Tuning a minibinder against a GrlR family protein

The target was a GrlR family regulatory protein from Sneathiella, or possibly one domain of it: MNGLYKAQFQTPFGSGSAVFVLRDGHLRGGNGALYYVGNYRLDGETFSATLKTDRHTHDLTTASVFGMDKLNVTLEGVVNGNTITFDGVANEVPDMQVQGMLERLCD

The starting binder was an 80-residue helical miniprotein: SKLTDEEKAVVKRIIRLARNNFGLTPEEFDAFEKAIAGKSLTEIFDEAFKVGRKSYKAGKITKTPLRYLQYLKDRYEEAQ

Predicted complex (target, then binder):
């Protein structure tokens, strides 16, 4: 499962995208304003992860889909070939669920 | 238009939030759009808070859409 992935995700307030590197249980990613750092585990087809988010660039146009830049997020998902579908919650905004997918781009 | 491209992007998010998450009827949303026409971004935030708070007090929505509106406003004000 090591590789470079495109992420697409949404909450009720908006959608976002990012690029992630998954490598040896470590998850690193970002987009134009936010970055993500954490860990993942694969058990068969089951994907689970925890990650922290933060803002690296202060612009007006990139909004967190959670409405908070600095967060702890927990994800659960299923692997299907080159795709991982997931859902999750931000610990700081627990009434806000995220849904999304990771699509493998390359090694 | 007096609004920058960045301010227009923020306005689009405010309009989407009001349309989808303030519990408004189509008529109430149309009234909101008319009330913000030609306004500054600050005036648009004021109107959105007025409408959203009314919906919250009436029990139509939770505080979560208002928290998101405040997040957008905080980011705009940080850029000033």
């Amino acid at each position: 499962m090591n590789g470079l992935y495109k992420a697409q995700f949404q909450t009720p307030f908006g959608s976002g995208s990012a690029v992630f590197v998954l490598r040896d249980g470590h998850l690193r990613g970002g987009n134009g304003a936010l970055y993500y750092v954490g860990n993942y585990r694969l058990d068969g087809e089951t994907f689970s992860a925890t990650l922290k988010t933060d803002r690296h660039t202060h612009d007006l146009t990139t909004a967190s889909v959670f409405g908070m830049d600095k967060l702890n997020v927990t994800l659960e998902g299923v692997v299907n070939g080159n795709t991982i579908t997931f859902d999750g919650v931000a610990n700081e905004v627990p009434d806000m669920q995220v849904q999304g997918m990771l699509e493998r781009l390359c090694d | 238009s007096k609004l920058t491209d960045e301010e227009k992007a923020v306005v689009k998010r405010i309009i989407r939030l009001a349309r989808n998450n303030f519990g408004l009827t189509p008529e109430e949303f149309d009234a909101f759009e008319k009330a913000i026409a030609g306004k500054s971004l600050t005036e648009i935030f004021d109107e959105a808070f007025k409408v959203g708070r009314k919906s919250y007090k009436a029990g139509k929505i939770t505080k979560t859409p208002l928290r998101y509106l405040q997040y957008l406003k905080d980011r705009y004000e940080e850029a000033q």

The site lay mostly on the target's loops, taking in P12 and F13, the stretch from H58 to S64, G67 to D69, and V93, D95 and M96, along with the strand residues G14 and R55. The binder faced it with helices 1 and 4. All structures here were modeled, so every effect on binding is a prediction and not a measurement. Each design made one or two substitutions in the incumbent, the best binder up to that point.

The first design combined N21D and Y71M. On helix 1, N21 had rested against the target's F13. On helix 4, Y71 had hydrogen bonded to the target's R55, D69 and the S64 backbone while lying across A63, S64 and G67 to D69. Probably, the pair left the binder holding the target far less tightly. No reliable bound arrangement emerged. Methionine lacks tyrosine's ring and hydroxyl, and aspartate brings charge to a greasy neighbor, so either could have contributed.

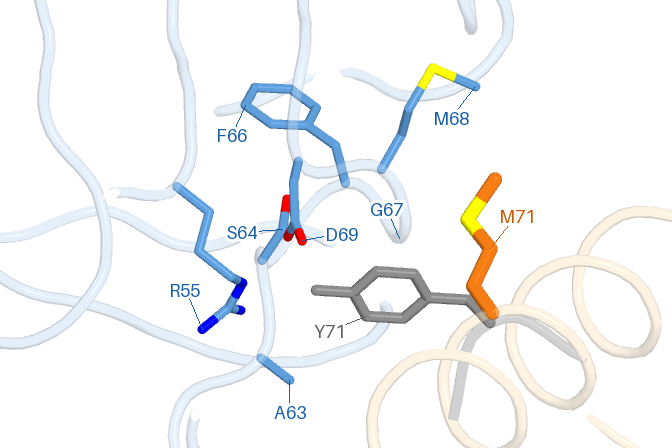
Y71M, with the variant laid onto the earlier design's pose, near the target's R55, S64 and D69 (old side chain gray, new one orange, target residues blue). Dashes in these pictures mark polar contacts in a single prediction; some don't hold up in repeat predictions, and the text doesn't count them.

Next came L17A and N21T, at two helix 1 positions that both touched the target's F13. Against the target, this variant was predicted to perform far better than the starting binder, and it became the incumbent. A17 still met F13, and T21 reached both P12 and F13. The binder's R16 also gained hydrogen bonds to the target backbone at T11 and P12. Less bulk at 17 and threonine's methyl group at 21 may have let the helix settle against this loop, though their shares could not be separated.

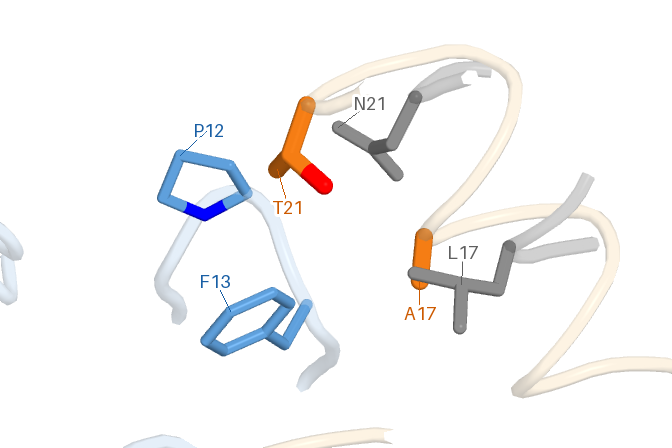
L17A and N21T beside the target's P12 and F13.

R13H was then paired with R75F. The binder's R13 had hydrogen bonded to the target backbone at L60 and T61 and touched A63. R75, on helix 4, had formed a salt bridge with the target's D69 while sitting near the like-charged R55. For predicted binding, the pair was harmful. F75 lay against R55 and H58 to L60, but the salt bridge was gone, H13 kept only the A63 contact, and R16 lost its backbone bonds. Histidine's shorter reach may have been part of the cost.

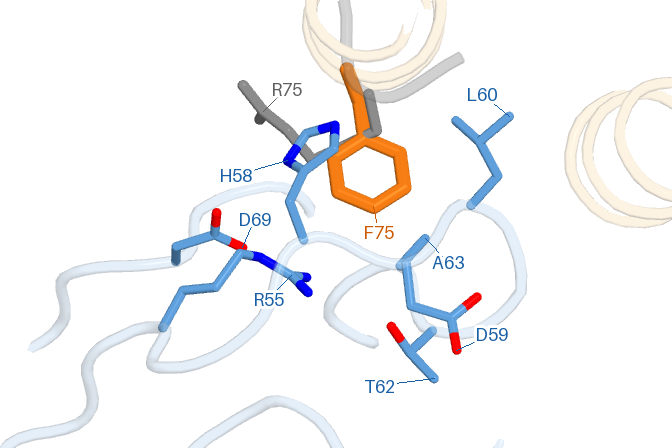
R75F among the target's R55, H58, D59, L60 and D69.

Another design joined E6N with Y71L. E6 had leaned on the target's L60 from helix 1, and Y71 had held its bonds to R55, S64 and D69. In silico, these substitutions sharply lowered affinity. The binder found no convincing placement. Leucine cannot form side-chain hydrogen bonds, a plausible cause, although E6N could also have played a part.

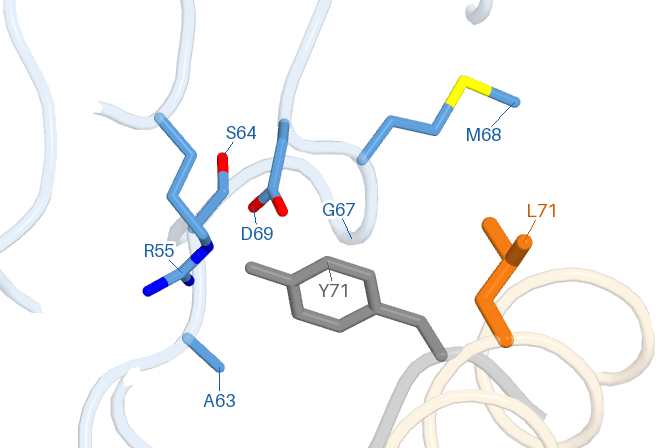
Y71L near the target's R55, A63, S64 and D69.

T21Y was made alone, replacing the threonine that sat against the target's P12 and F13. It probably left the binder attached much more weakly. Y21 kept both neighbors, reached M96 and hydrogen bonded to D95, so the contacts did not explain the loss. Perhaps the ring was too large for a comfortable fit beside the loop.

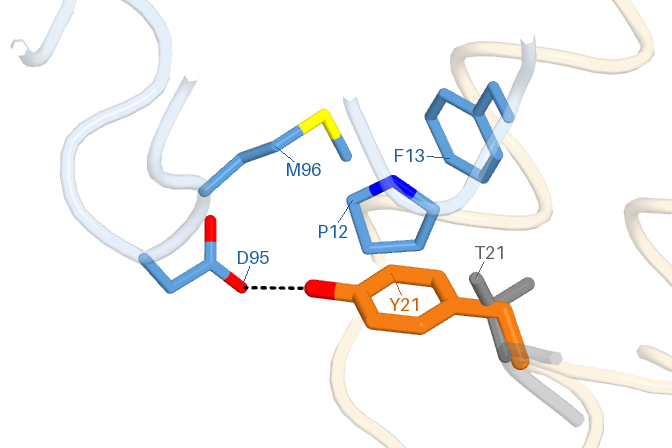
T21Y with the target's P12, F13, D95 and M96.

V10L and R16T followed, both on helix 1. V10 had only grazed the target's L60. R16 had hydrogen bonded to the target's S15 and the backbone of T11 and P12, and had lain against F13 and G14. The variant was predicted to outperform the incumbent, and both substitutions were carried forward. L10 still only grazed L60, T16 merely brushed P12 and F13, and the binder's E6 picked up the target's T61. These contacts offered no clear reason for the gain, but the arginine's hydrogen bonds appeared to be dispensable.

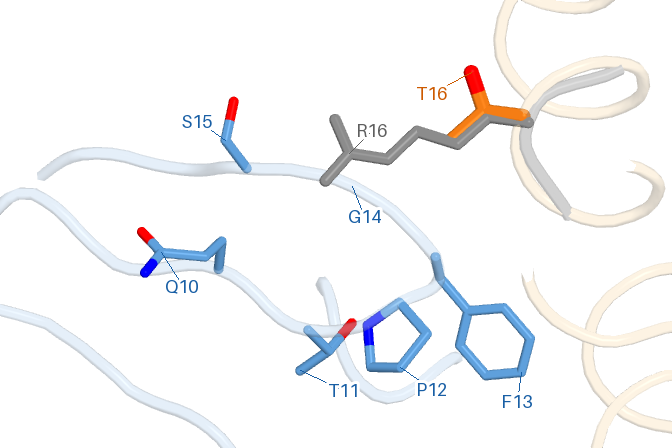
R16T alongside the target's Q10 to S15.

R75L was tried by itself, at the arginine that paired with the target's D69 close to R55. For modeled binding, it was beneficial, and the variant became the incumbent. L75 nestled against the target's A63, while the binder's L10 now rested on L60 and its E78 on H58. A likely reading is that relieving repulsion from R55 and adding a modest hydrophobic contact outweighed the lost salt bridge.

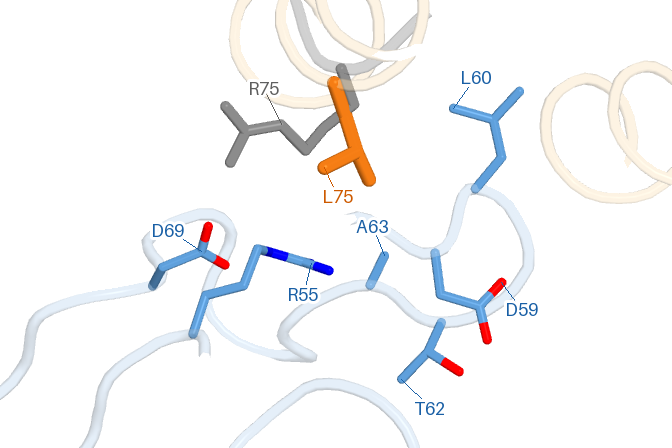
R75L near the target's R55, A63 and D69.

Y71W was combined with E78Q. Y71 had bridged the target's R55, S64 and D69, and E78, further along helix 4, had hydrogen bonded to H58 and lain against it. In silico, affinity fell steeply. W71 still covered A63, S64, G67 and M68 but made none of tyrosine's hydrogen bonds, and Q78 scarcely reached H58. The binder's R13 also lost its bond to the target's T61. Aromatic bulk seemed a poor replacement for the hydroxyl, though E78Q may have shared the blame.

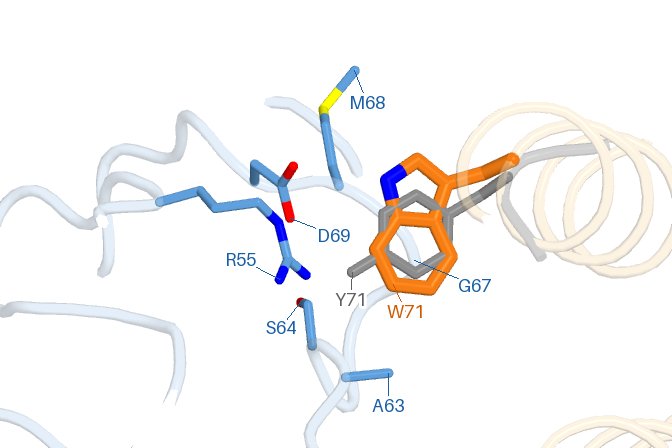
Y71W among the target's R55, A63, S64 and G67 to D69.

The next design carried only Y71I, exchanging the tyrosine that linked the target's R55, S64 and D69. This probably left binding far weaker. Modeling gave no dependable complex. With nothing else changed, the loss belonged to position 71, where a short, branched hydrocarbon presumably could neither span the surface nor satisfy its polar groups.

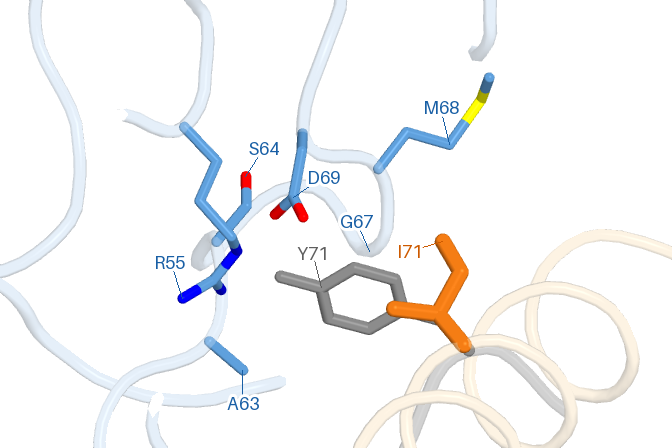
Y71I near the target's R55, S64, G67 and D69.

R67H and Y68F were made together on helix 4. The binder's R67 had no lasting contact with the target, while its Y68 lay against the target's F13 and G67. The variant was predicted to perform on par with the incumbent, which stayed in place. H67 likewise found no steady partner, and F68 kept both contacts. At 68, the ring seemed to do the work without needing a hydroxyl.

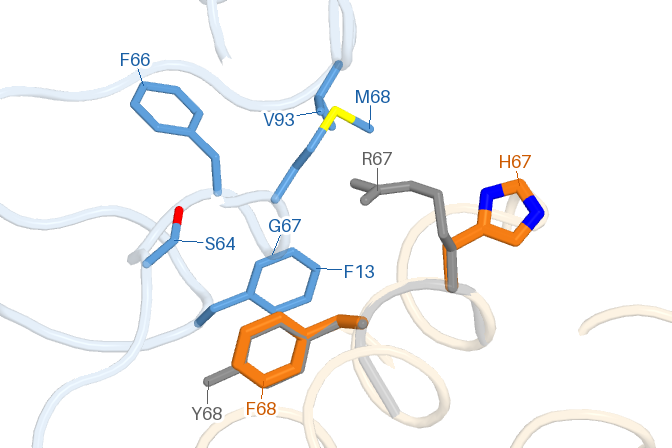
Y68F and R67H near the target's F13, F66, G67 and M68.

R67K then changed the same unengaged arginine by itself. For predicted binding, it was inconsequential, and it was not kept. K67 made no persistent contact either, and the binder's Y76 slipped off the target's L60 at no evident cost. Position 67 appeared to contribute little to the interface.

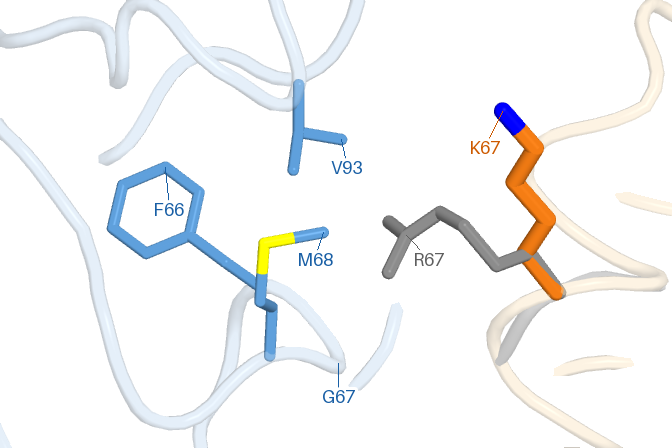
R67K with the target's F66, G67, M68 and V93.

Y71L returned, now alone, in place of the tyrosine bonded to the target's R55, S64 and D69. In silico, it greatly lowered affinity. L71 touched only G67, and a new contact between the binder's T64 and the target's V93 did not compensate. Losing the ring and its hydrogen bonds was apparently damaging enough without E6N.

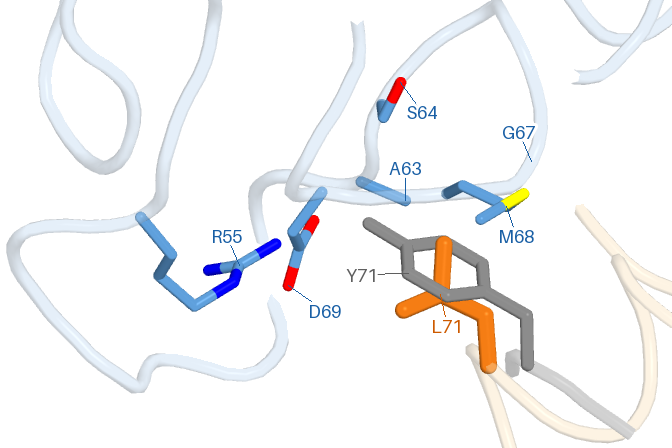
Y71L facing the target's R55, S64, G67 and D69.

L10I and L75Y altered the leucines that met the target's L60 and A63, respectively. Probably, they left the binder with a much looser hold. Y75 hydrogen bonded to the target's R55, T62 and the D59 backbone, and touched L60 and A63. However, I10 drew back from L60, Y71 stopped lying against D69, and E78 lost its bond to H58. The added ring may have disturbed its neighbors, though L10I could equally have mattered.

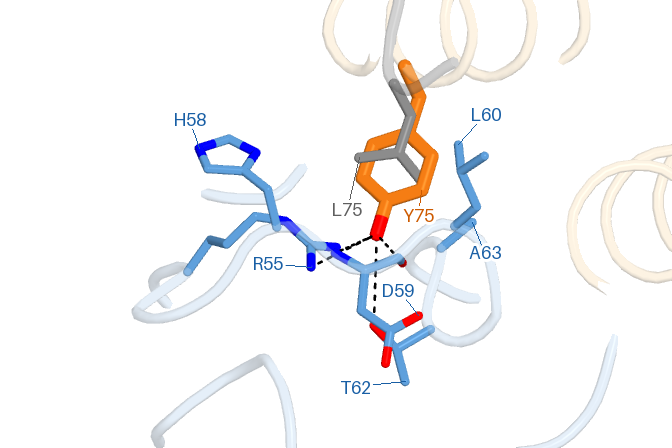
L75Y among the target's R55, D59, L60, T62 and A63.

T21N and L75R restored two starting residues, replacing the threonine by the target's P12 and F13 and the leucine by A63. This variant was predicted to perform far worse than the incumbent. N21 touched F13 and bonded to the P12 backbone, while the binder's N20 lost its own hold on P12. R75 bonded to the D59 backbone but sat beside R55 with no salt bridge to D69. Competition for P12 and charge repulsion were both plausible costs.

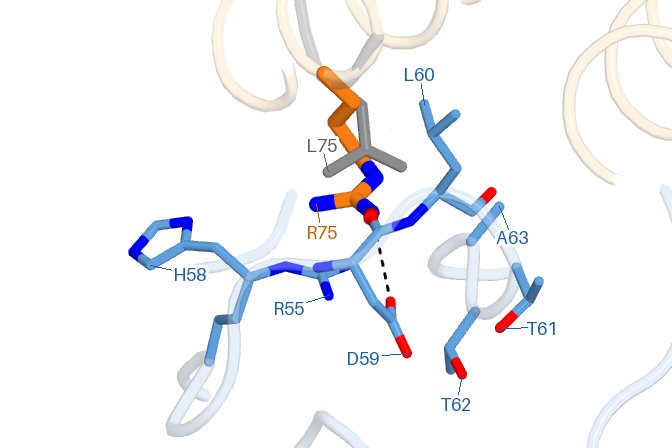
L75R near the target's R55, D59 and A63.

K34L was paired with P65E. K34, on helix 2, had no steady target contact, and P65, on helix 4, only skimmed the target's F13. For modeled binding, the pair was detrimental. L34 remained unengaged, E65 pressed against F13, and E78 no longer lay against H58. The cause was unclear, although a charge beside a phenyl ring, or the loss of proline's rigidity, may have been unfavorable.

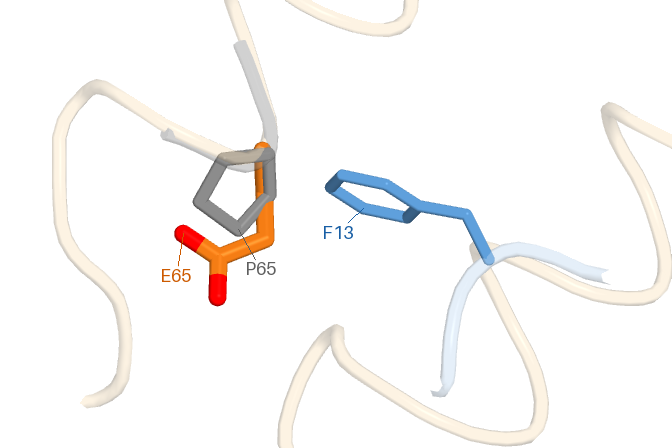
P65E beside the target's F13.

Y71M was also tried alone, replacing the tyrosine that spanned the target's R55, S64 and D69. In silico, affinity dropped substantially. M71 reached A63 and G67 but made no hydrogen bonds, and the binder's T64 again picked up V93. A flexible hydrophobic chain apparently could not stand in for tyrosine, even with no accompanying N21D.

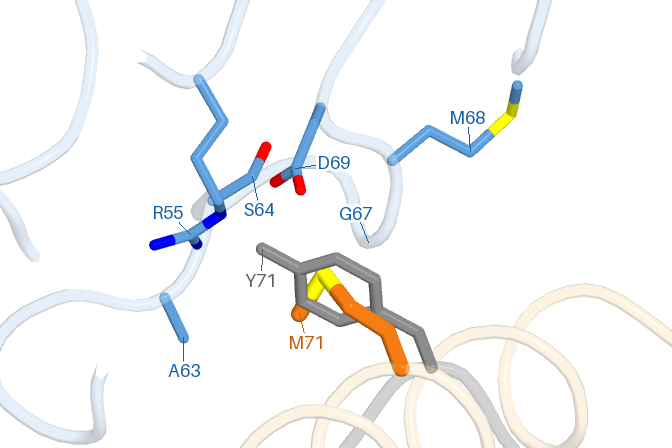
Y71M near the target's R55, A63, G67 and D69.

T16F and N20L changed neighboring turns of helix 1. T16 had lightly brushed the target's P12 to G14, and N20 had rested on P12 and hydrogen bonded to its backbone. The pair probably left the binder binding far less tightly. F16 lay against F13 and G14, and L20 stayed on P12 without the hydrogen bond. That missing bond, crowding by the new ring, or both might account for the result.

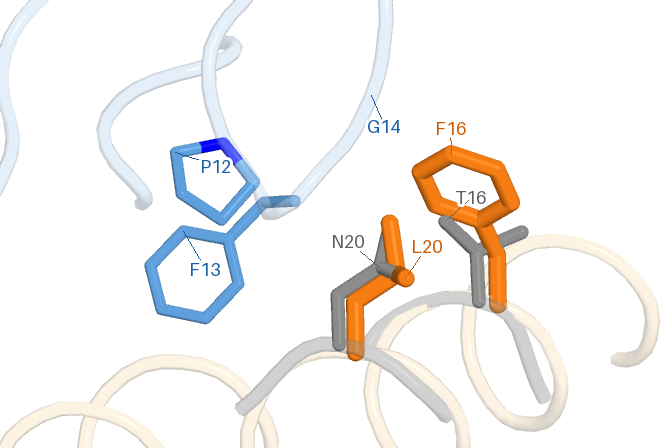
T16F and N20L beside the target's P12, F13 and G14.

The best design overall was the one reached with R75L. It carried V10L, R16T, L17A, N21T and R75L, had a confidently modeled interface, and was predicted to bind far better than the starting binder.

Its sequence was: SKLTDEEKALVKRIITAARNTFGLTPEEFDAFEKAIAGKSLTEIFDEAFKVGRKSYKAGKITKTPLRYLQYLKDLYEEAQ

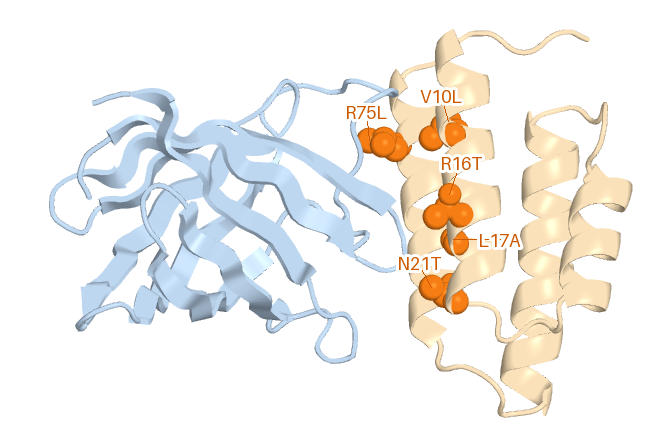
The final complex, with the target pale blue, the binder pale orange and the side chains that differ from the start shown as orange spheres.

Above all, the predictions favored tyrosine at binder position 71, its ring lying across the target's A63, S64 and G67 to D69, with hydrogen bonds to R55, S64 and D69. Every design that replaced it fared far worse. At 75 they favored leucine, neutral and moderate in size, over an arginine beside the target's R55. Designs with an aromatic there lost ground, though each carried a second substitution.

Around the target's P12 and F13, the predictions favored compact residues, namely T16, A17 and T21, with N20 bonding to the backbone and either tyrosine or phenylalanine at 68. The best design also held the target's L60 to A63 through E6, L10, R13, Y76 and A79, H58 through E78, and D95 through its own T62 and T64, though these were not tested individually. Position 67 was tolerant. The things to avoid, by these predictions, were giving up Y71, placing positive charge at 75, and adding bulky rings beside the target's F13 loop at 21 and possibly 16, even when they brought more contacts.